Biochemist: The target is the LPS-assembly lipoprotein from Hyphomicrobiales, possibly just one domain of it: MSRGVAVLAALTFAGGLAGCFQPLYSEAAHPGLVEDLRAIEVEPIKDRIGHYLGDNLITALNGTGQTPTPKYKLTVTVTTASATPTVSSLTNVATSATMSAQARFTLNKADGGAQVLTGVADANASYDRSQQRYNDLRAARDAEIRLARSLSDEIALRLSAQLAGKTS
The starting binder is a minibinder of 66 residues: SDETRYNAYQAMDYFMAIIRRRAREEGDPEEVRRLYRKALKYLEEIGDEEVIKAFKEQFEEIMAQL

Structure prediction before any mutation:
């Protein structure tokens, strides 16, 4: 006679404290601006850095909410480049690298595509090169994450400046 | 005007939230200053001198804590 083993997934979701970050954008202080920023739909952005950037932008503009009825669409194109500003004369191997990114973005109205704003954001991040491939790839990935944060902050500044003038 | 002042305050509060977050997370002081300089230019385009002054003072307080 086989015996059933009771499987108990007693994983209590730890009541995440206010481990949520401080509200970046208080709705009580800026009801019109917050509503407008939430109404921006961020279009998917290509590549890994674009994925990081898109996630950062959604968080910055909408917090954790959904965009149920978008009034604007944000389109972003990101290009990246690497440069090796230092090379060890003993090994002829680069000891550091700088990754640069430029994001061209356009905000259009969702209902007719009228352009509201176009702009460019720039960012740089440096990282240490490693002869060990895993460490080299991880350092480059960490640089991409830093670039995406910097780009999202600049884009959020520009969008908020544009839309703040609208809610008189 | 009242409308200009209102718009400038909305923008300033939003800019300060972004700058404060950046300073707390892993703020390289130069990256925080770079964001500040961009934000200041946007406030200057709006053009309310009292809000601009308040923004500068709040930023100085942030940098004093770094």
């Amino acid at each position: 006679m086989s015996r059933g083993v009771a499987v108990l997934a007693a994983l209590t979701f730890a009541g995440g404290l206010a481990g949520c970050f401080q509200p970046l954008y208080s709705e009580a202080a800026h009801p019109g601006l917050v509503e407008d920023l939430r109404a921006i739909e961020v279009e998917p952005i290509k590549d890994r850095i674009g994925h990081y950037l898109g996630d950062n932008l959604i968080t910055a503009l909408n917090g954790t909410g959904q965009t149920p009825t978008p009034k604007y669409k944000l389109t972003v194109t990101v290009t990246t480049a690497s440069a090796t500003p230092t090379v060890s004369s003993l090994t002829n191997v680069a000891t550091s690298a700088t990754m640069s990114a430029q994001a061209r973005f356009t905000l259009n109205k969702a209902d007719g595509g009228a352009q509201v704003l176009t702009g460019v954001a720039d960012a740089n991040a440096s990282y240490d090169r490693s002869q060990q491939r895993y460490n080299d790839l991880r350092a480059a990935r960490d640089a991409e994450i830093r670039l995406a944060r910097s780009l999202s902050d600049e884009i959020a500044l520009r969008l908020s400046a544009q839309l703040a003038g609208k809610t008189s | 005007s009242d409308e200009t002042r209102y718009n400038a305050y909305q923008a300033m509060d939003y800019f300060m939230a972004i700058i404060r977050r950046r300073a707390r997370e892993e703020g390289d002081p130069e990256e925080v200053r770079r964001l500040y300089r961009k934000a200041l230019k946007y406030l200057e385009e709006i053009g309310d001198e009292e809000v601009i002054k308040a923004f500068k003072e709040q930023f100085e307080e942030i940098m004093a804590q770094l």
Which part of the target does it cover?

Structural biologist: Mostly a helical stretch of the target from Arg146 to Ala164, plus Leu33, Leu37 and the segment around Ala60. Binder helix 1 lays Tyr14, Phe15 and Ile18 on this surface, and helix 2 adds Leu35, Ala39 and Tyr42. Around that greasy centre, the binder's Arg22 and Lys38 pair with the target's Asp153 and Glu154. Everything here, poses and effects alike, is computed from predicted structures and judged at the interface; nothing has been measured.

Biochemist: Start with helix 1. Glu3 hydrogen-bonds to the target's Ser168, Ala11 grazes Ala164, and Ala17 has no steady contact. Is the p.Glu3Gln, p.Ala11Tyr, p.Ala17Phe variant worth pursuing for binding?

Structural biologist: No, it is predicted to bind much worse. None of the three new side chains gets a dependable modelled position, so there are no new contacts to interpret. Two small alanines become bulky aromatics, which may crowd the helix, but the replacements came together and can't be separated. The starting design remains the reference.

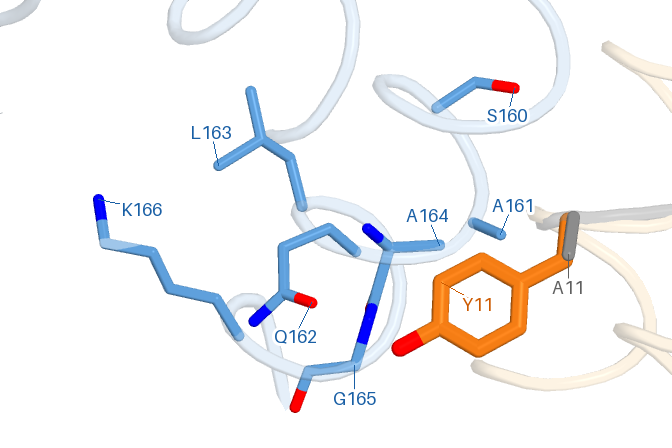
Close-up of p.Ala11Tyr laid onto the earlier design's pose, with the old side chain gray, the new one orange and the target's residues, including Ser160, Ala161 and Ala164, blue. Dashes in these pictures mark polar contacts in a single prediction; the text follows the consensus of the predictions, so the two can differ.

Biochemist: Next, p.Glu3Asp, p.Tyr14Asn and p.Ile18Thr, all in helix 1. Tyr14 packs on the target's Leu37 and Ser160 and hydrogen-bonds to the backbone of Ala60; Ile18 packs on Asp153, Ala156 and Leu157. Does this trio impair binding to the target?

Structural biologist: Yes, the model expects weaker binding. Asp3 loses the Ser168 contact. Asn14 rests on Leu33 and hydrogen-bonds to Ser160, but gives up Leu37 and Ala60. Thr18 no longer reaches Ala156. Less non-polar surface is a likely factor, though no single replacement can be blamed. The reference is unchanged.

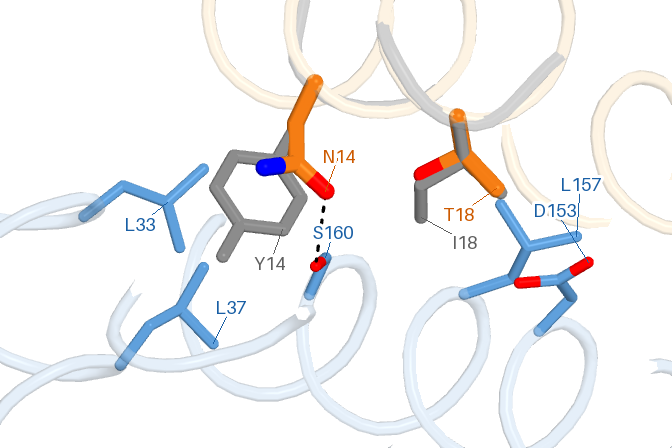
Close-up of p.Tyr14Asn and p.Ile18Thr, with the old binder laid onto the new pose and the target's Leu33, Leu37, Asp153, Leu157 and Ser160 shown.

Biochemist: Would p.Asp13Met, p.Phe15Tyr and p.Lys38Arg together help or hurt the interaction? Asp13 sits near the target's His30, Phe15 packs on Leu157 and Ala161, and Lys38, in helix 2, forms a salt bridge with Glu154.

Structural biologist: Hurt, and badly, by prediction. Yet Arg38 keeps the salt bridge and adds packing on Leu157. Tyr15 gains a hydrogen bond to Leu157's backbone but loses Ala161, and Met13 finds no steady partner. These contacts don't account for so large a drop, and the responsible replacement is unknown. We stay with the starting design.

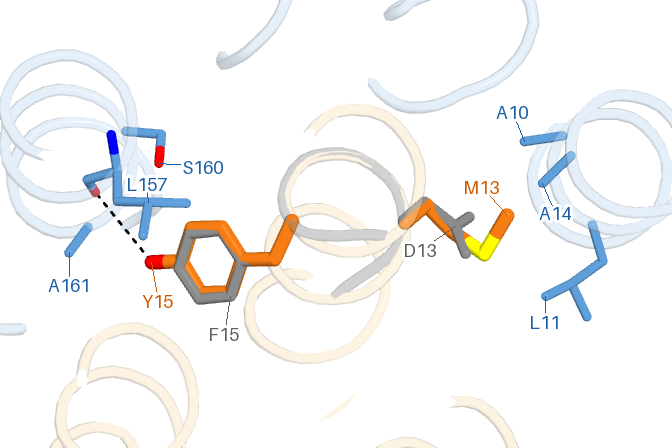
Close-up of p.Phe15Tyr and p.Asp13Met, with the old binder laid onto the new pose and target residues including Leu157, Ser160 and Ala161 shown.

Biochemist: Describe how the p.Val32Leu variant binds compared with the reference. Val32 is in helix 2 and has no steady target contact.

Structural biologist: It is predicted to bind more tightly. Leu32 doesn't touch the target either, so any benefit must be indirect. Nearby, the binder's Glu31 now hydrogen-bonds to the target's Ser150, and Arg34 to that residue's backbone. Perhaps the larger side chain settles helix 2, but the contacts don't prove it. Leu32 is carried forward in the new reference.

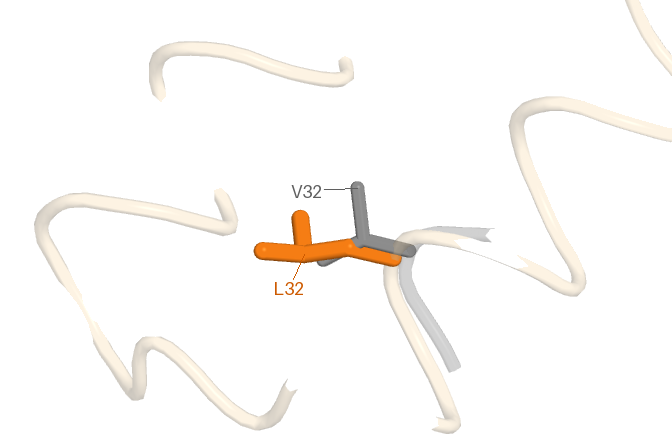
Close-up of p.Val32Leu, with no target residue close enough to be drawn.

Biochemist: Could you give me your verdict on p.Tyr14Phe: a help, a hindrance, or neither? In this reference Tyr14 packs on the target's Leu37, Ala156 and Ser160 and hydrogen-bonds to Ala60's backbone.

Structural biologist: A hindrance, according to the model. Phe14 still packs on Leu37 and Ser160 and picks up Leu33, but the pose shifts and the Ala60 hydrogen bond disappears. Phenylalanine lacks tyrosine's hydroxyl, so losing that bond is the probable cost. Tyr14 stays.

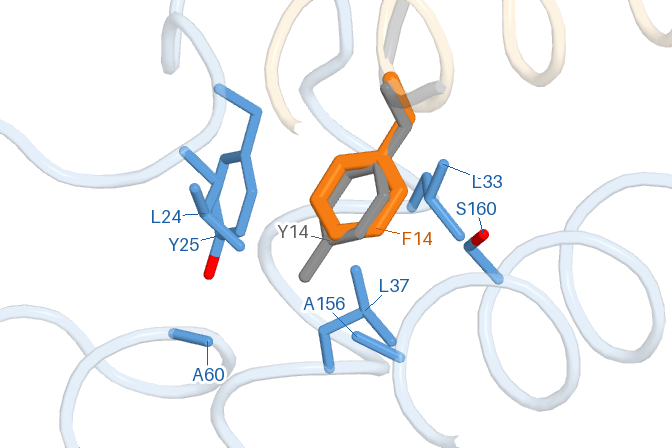
Close-up of p.Tyr14Phe beside target residues including Leu33, Leu37, Ala60, Ala156 and Ser160.

Biochemist: Will p.Arg22Trp let the binder engage the target more strongly? Arg22, in helix 1, hydrogen-bonds to the target's Ser150 and forms a salt bridge with Asp153.

Structural biologist: No, far less strongly, the prediction says. Trp22 has no reliable modelled placement. Tryptophan is bulky and carries no positive charge, so it can't replace the salt bridge to Asp153, which probably matters here. The reference keeps Arg22.

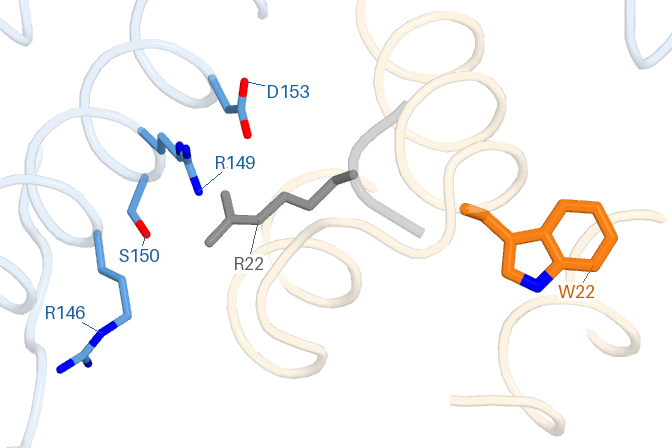
Close-up of p.Arg22Trp laid onto the earlier design's pose, with the target's Arg146, Arg149, Ser150 and Asp153.

Biochemist: Is the p.Leu35Thr variant worth pursuing for binding? Leu35 lies in helix 2, against the target's Asp153.

Structural biologist: No, much weaker binding is predicted. Thr35 only brushes Leu157, the pose shifts, and Arg34 loses its hydrogen bond to Ser150's backbone. The binder's Arg21 also ends up near the target's Arg149, placing like charges together. Threonine is smaller and more polar than leucine, so it probably fills this spot poorly. Leu35 is retained.

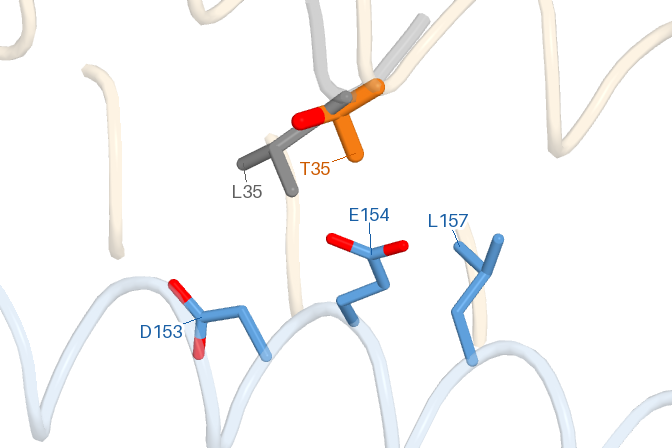
Close-up of p.Leu35Thr with the target's Asp153, Glu154 and Leu157.

Biochemist: Does p.Glu3Asp, now on its own, impair binding? In the current reference Glu3 has no steady target contact.

Structural biologist: Yes, somewhat weaker binding is expected. Asp3 keeps the negative charge on a shorter side chain and just grazes the target's Thr167. The contacts offer no clear reason for the loss. Glu3 remains.

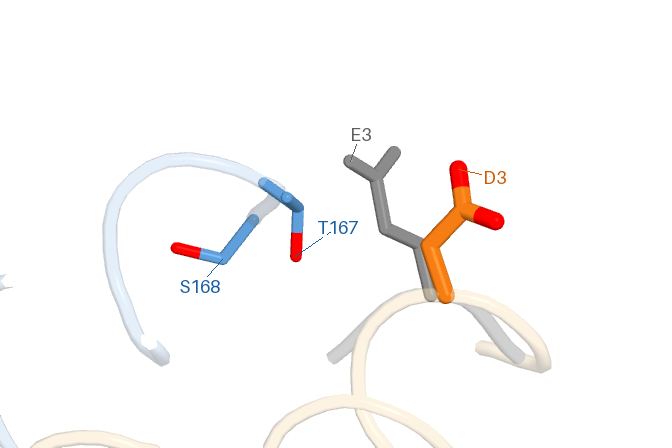
Close-up of p.Glu3Asp with the target's Thr167 and Ser168.

Biochemist: Would p.Leu35Ala help or hurt? It is non-polar, like the leucine it replaces.

Structural biologist: Hurt, and by a wide margin in the model. Ala35 has no trustworthy modelled position. It preserves the non-polar character but not the bulk, so together with the threonine result this suggests that size matters at 35. The reference holds.

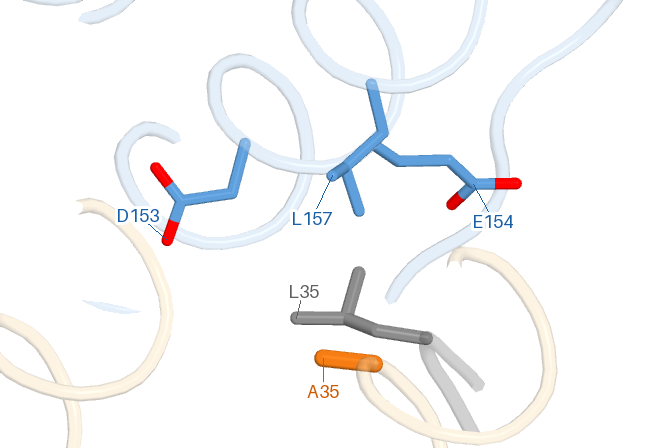
Close-up of p.Leu35Ala with the target's Asp153, Glu154 and Leu157.

Biochemist: How does the p.Arg34Phe variant bind compared with the reference? Arg34, in helix 2, forms a salt bridge with the target's Glu154 and hydrogen-bonds to Ser150's backbone.

Structural biologist: More weakly, by prediction. Phe34 packs on Glu154 but makes neither polar contact. The binder's Glu25 gains a salt bridge with the target's Arg149, evidently without making up the difference. An uncharged ring is probably a poor partner for an acidic residue. Arg34 is kept.

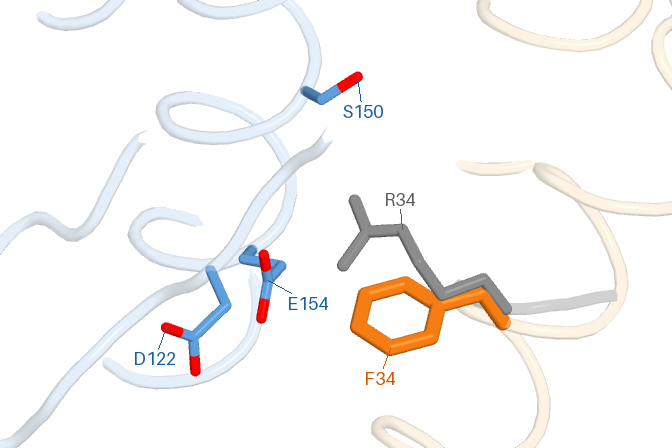
Close-up of p.Arg34Phe with the target's Asp122, Ser150 and Glu154.

Biochemist: Your verdict on p.Asn7Asp, p.Phe15Lys and p.Arg22Asp: a help, a hindrance, or neither? Asn7 packs on the target's Ala164 and Gly165, and the other two positions are as before.

Structural biologist: A severe hindrance, as modelled. The binder adopts a different pose: Asp7 pairs with the target's Arg48 and Arg141, Lys15 with Asp55, and Asp22 contacts Thr64. Swapping a greasy side chain for a charged one and reversing the charge at 22 plausibly undermine the original site, but the shares can't be divided. None is adopted.

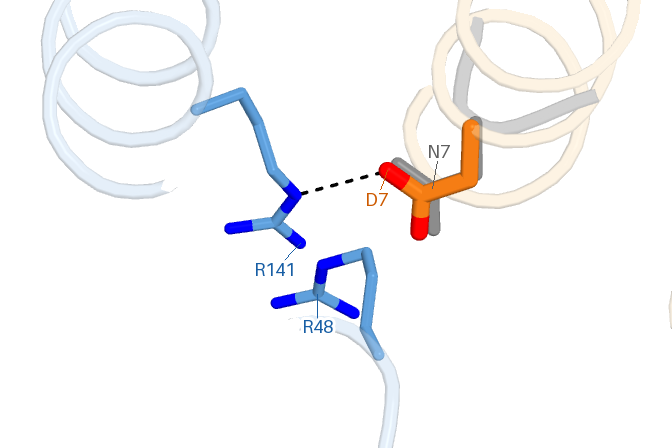
Close-up of p.Asn7Asp, with the old binder laid onto the new pose and the target's Arg48 and Arg141 shown.

Biochemist: Will p.Asn7Arg let the binder engage the target more strongly?

Structural biologist: No, about as strongly, on this prediction. Arg7 still packs on Ala164 and Gly165 and adds a hydrogen bond to Gly165's backbone. That extra bond brings no visible gain. The reference retains Asn7.

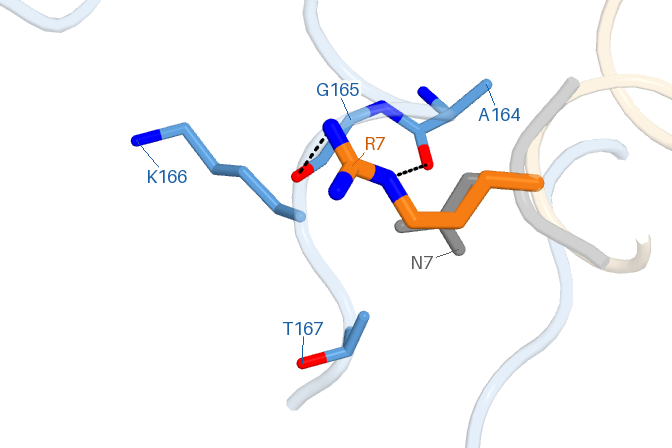
Close-up of p.Asn7Arg with the target's Ala164, Gly165, Lys166 and Thr167.

Biochemist: Is the p.Glu3Met variant worth pursuing for binding? It removes the charge at position 3.

Structural biologist: No, it is predicted to bind worse. Met3, like Glu3, has no steady target contact. The binder's Asp13 loses its hydrogen bond to the target's His30, but how position 3 would cause that isn't clear. Glu3 stays.

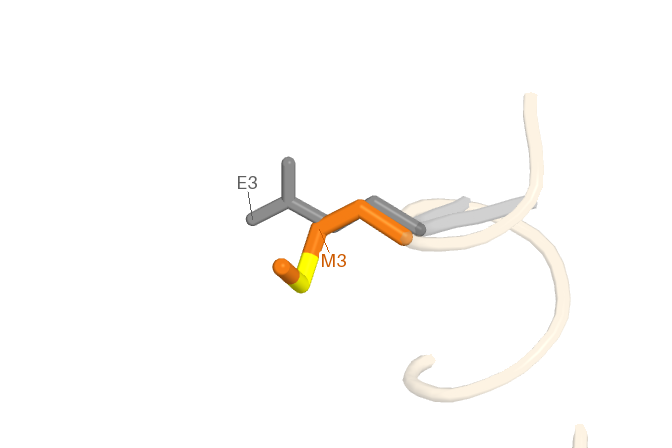
Close-up of p.Glu3Met, with the old binder laid onto the new pose and no target residue close enough to be drawn.

Biochemist: Does combining p.Tyr6Arg, p.Gln10Arg and p.Arg22Asp impair binding? All are in helix 1; Tyr6 has no steady contact, while Gln10 packs on the target's His30 and Leu33.

Structural biologist: Yes, weaker binding is predicted. Arg6 still finds nothing, and Arg10 keeps Leu33 but not His30. Asp22 pairs with the target's Arg149, yet lies close to Asp153, where like charges should repel. That is a plausible contributor, not an isolated cause. The reference stands.

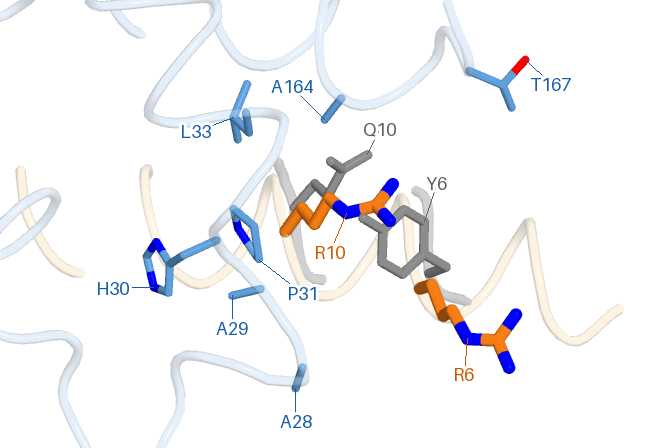
Close-up of p.Gln10Arg and p.Tyr6Arg with target residues including His30, Leu33, Ala164 and Thr167.

Biochemist: Would p.Lys38Asn help or hurt the interaction?

Structural biologist: Hurt, with a large predicted loss. Asn38 only skims Glu154 and Leu157. It is shorter and uncharged, so the salt bridge with Glu154 is gone, the likeliest reason for the drop. A new salt bridge from the binder's Glu25 to the target's Arg149 doesn't rescue it. Lys38 remains.

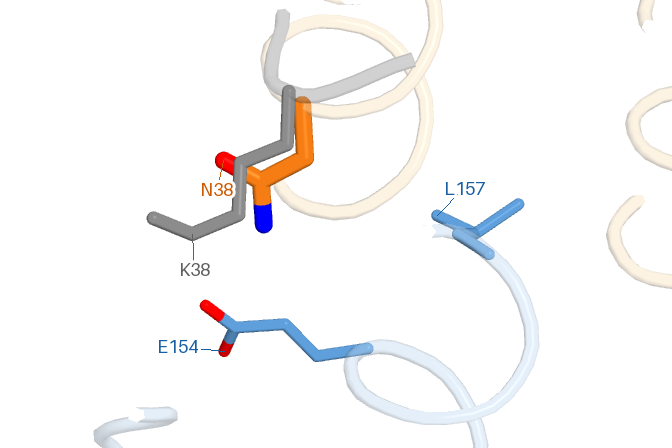
Close-up of p.Lys38Asn with the target's Glu154 and Leu157.

Biochemist: How does the variant with p.Glu3Leu, p.Asp13Phe and p.Lys38Met bind compared with the reference?

Structural biologist: More weakly, the model indicates. Leu3 makes no steady contact. Phe13 trades His30 for packing on the target's Leu24, and Met38 packs on Glu154 and Leu157 without a salt bridge. Losing polar partners may outweigh the added greasy contact, but the three effects are entangled. Nothing is carried forward.

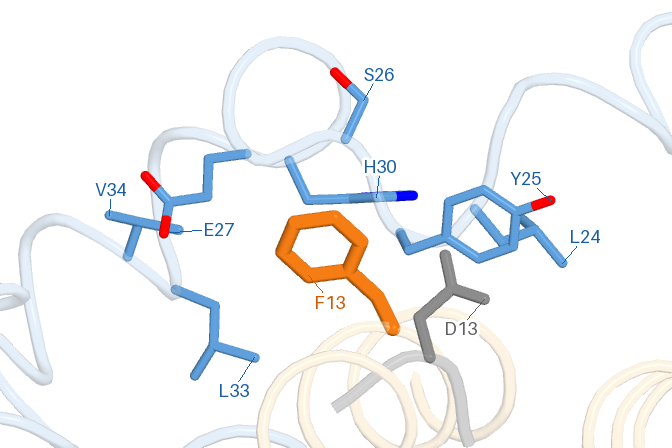
Close-up of p.Asp13Phe with target residues including Leu24, His30 and Leu33.

Biochemist: What is your verdict on p.Arg21Gln: a help, a hindrance, or neither? Arg21, in helix 1, forms a salt bridge with the target's Asp153.

Structural biologist: A hindrance, by prediction. Gln21 has no steady target contact and the pose shifts, although Glu25 gains its salt bridge with Arg149. Glutamine is neutral, so the lost charge pairing is a reasonable explanation. Arg21 stays.

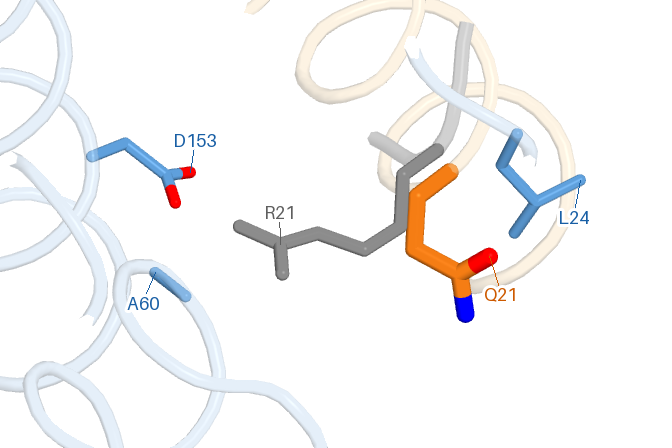
Close-up of p.Arg21Gln with the target's Leu24, Ala60 and Asp153.

Biochemist: Will p.Tyr42Leu let the binder engage the target more strongly? Tyr42, in helix 2, packs on the target's Leu157, Arg158 and Ala161.

Structural biologist: Yes, more strongly, as computed. Leu42 packs on the same three residues, and the binder's Ile46 now reaches Ala161. The hydrogen bonds from Glu31 and Arg34 to Ser150 vanish, so the contact changes are mixed. A compact non-polar side chain may simply suit this surface. Leu42 joins Leu32 in the new reference.

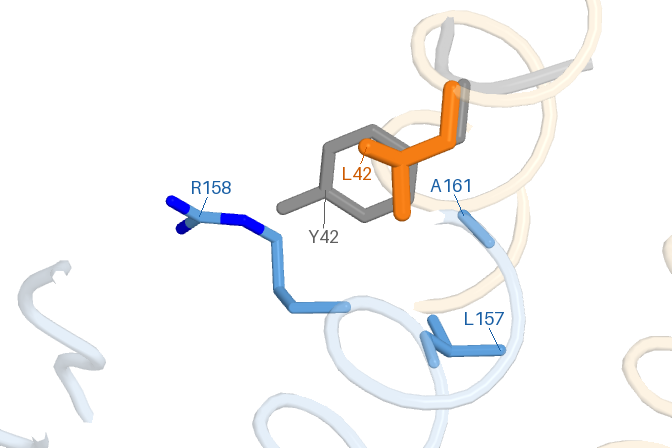
Close-up of p.Tyr42Leu with the target's Leu157, Arg158 and Ala161.

Biochemist: Is the p.Asp2Glu, p.Asn7Arg, p.Ala11Leu variant worth pursuing for binding? Asp2 has no steady contact, and Ala11 only grazes Ala164.

Structural biologist: Yes, it is predicted to bind better. Arg7 forms a salt bridge with the target's Asp36 and hydrogen-bonds to the backbone of Leu163 and Ala164. Leu11 packs on Ser160, Ala161 and Ala164, while Glu2 contacts nothing steadily. Some packing by Phe15, Ile18 and Ile46 is lost. Leu11's greasy contact may help, but credit can't be assigned within the trio. All three are carried forward.

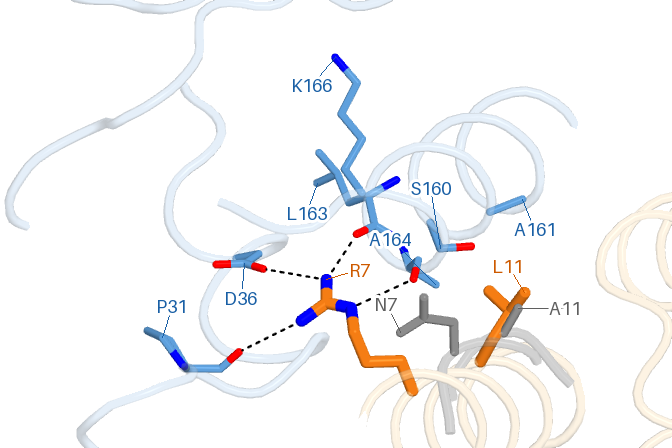
Close-up of p.Asn7Arg and p.Ala11Leu with target residues including Asp36, Ser160, Ala161, Leu163 and Ala164.

Biochemist: Which design comes out on top overall?

Structural biologist: This last one, with Glu2, Arg7, Leu11, Leu32 and Leu42. It is predicted to be far better than the start, with a confidently modelled interface: SEETRYRAYQLMDYFMAIIRRRAREEGDPEELRRLYRKALKLLEEIGDEEVIKAFKEQFEEIMAQL

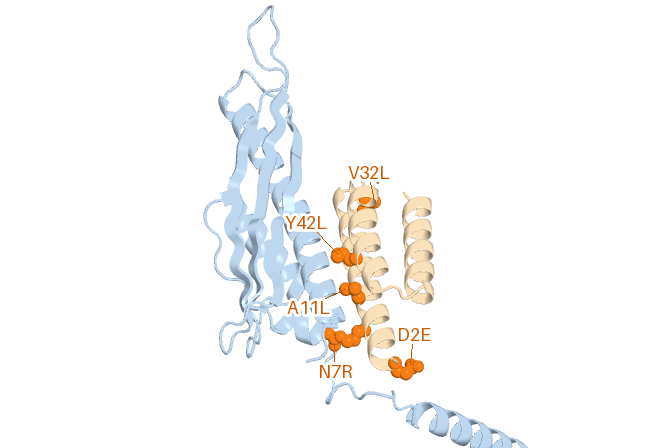
The whole final complex, with the target pale blue, the binder pale orange and the side chains that differ from the start as orange spheres.

Biochemist: So what does this target want from a binder?

Structural biologist: The predictions favor a greasy centre with charged partners around it. Leucine suits position 35, where threonine and alanine both fail badly, and position 42, facing Leu157 and Ala161. Tyrosine is preferred at 14, where it packs and also bonds to Ala60's backbone. Positive side chains belong near Asp153 and Glu154: Arg22 and Lys38 most clearly, since single neutral replacements there cost a lot. Arg21 and Arg34 also lose out when neutralised, though neither keeps a listed contact in the final model.

Leu11 and Arg7 look useful together, but arginine at 7 alone changes nothing. Leu32 helps without touching the target, and Glu3 is best left alone, for reasons the contacts don't reveal. Avoid shrinking Leu35, stripping charge from 22 or 38, or placing acid beside Asp153. Treat extra hydrogen bonds cautiously too: several variants gain polar contacts and are still predicted to bind no better.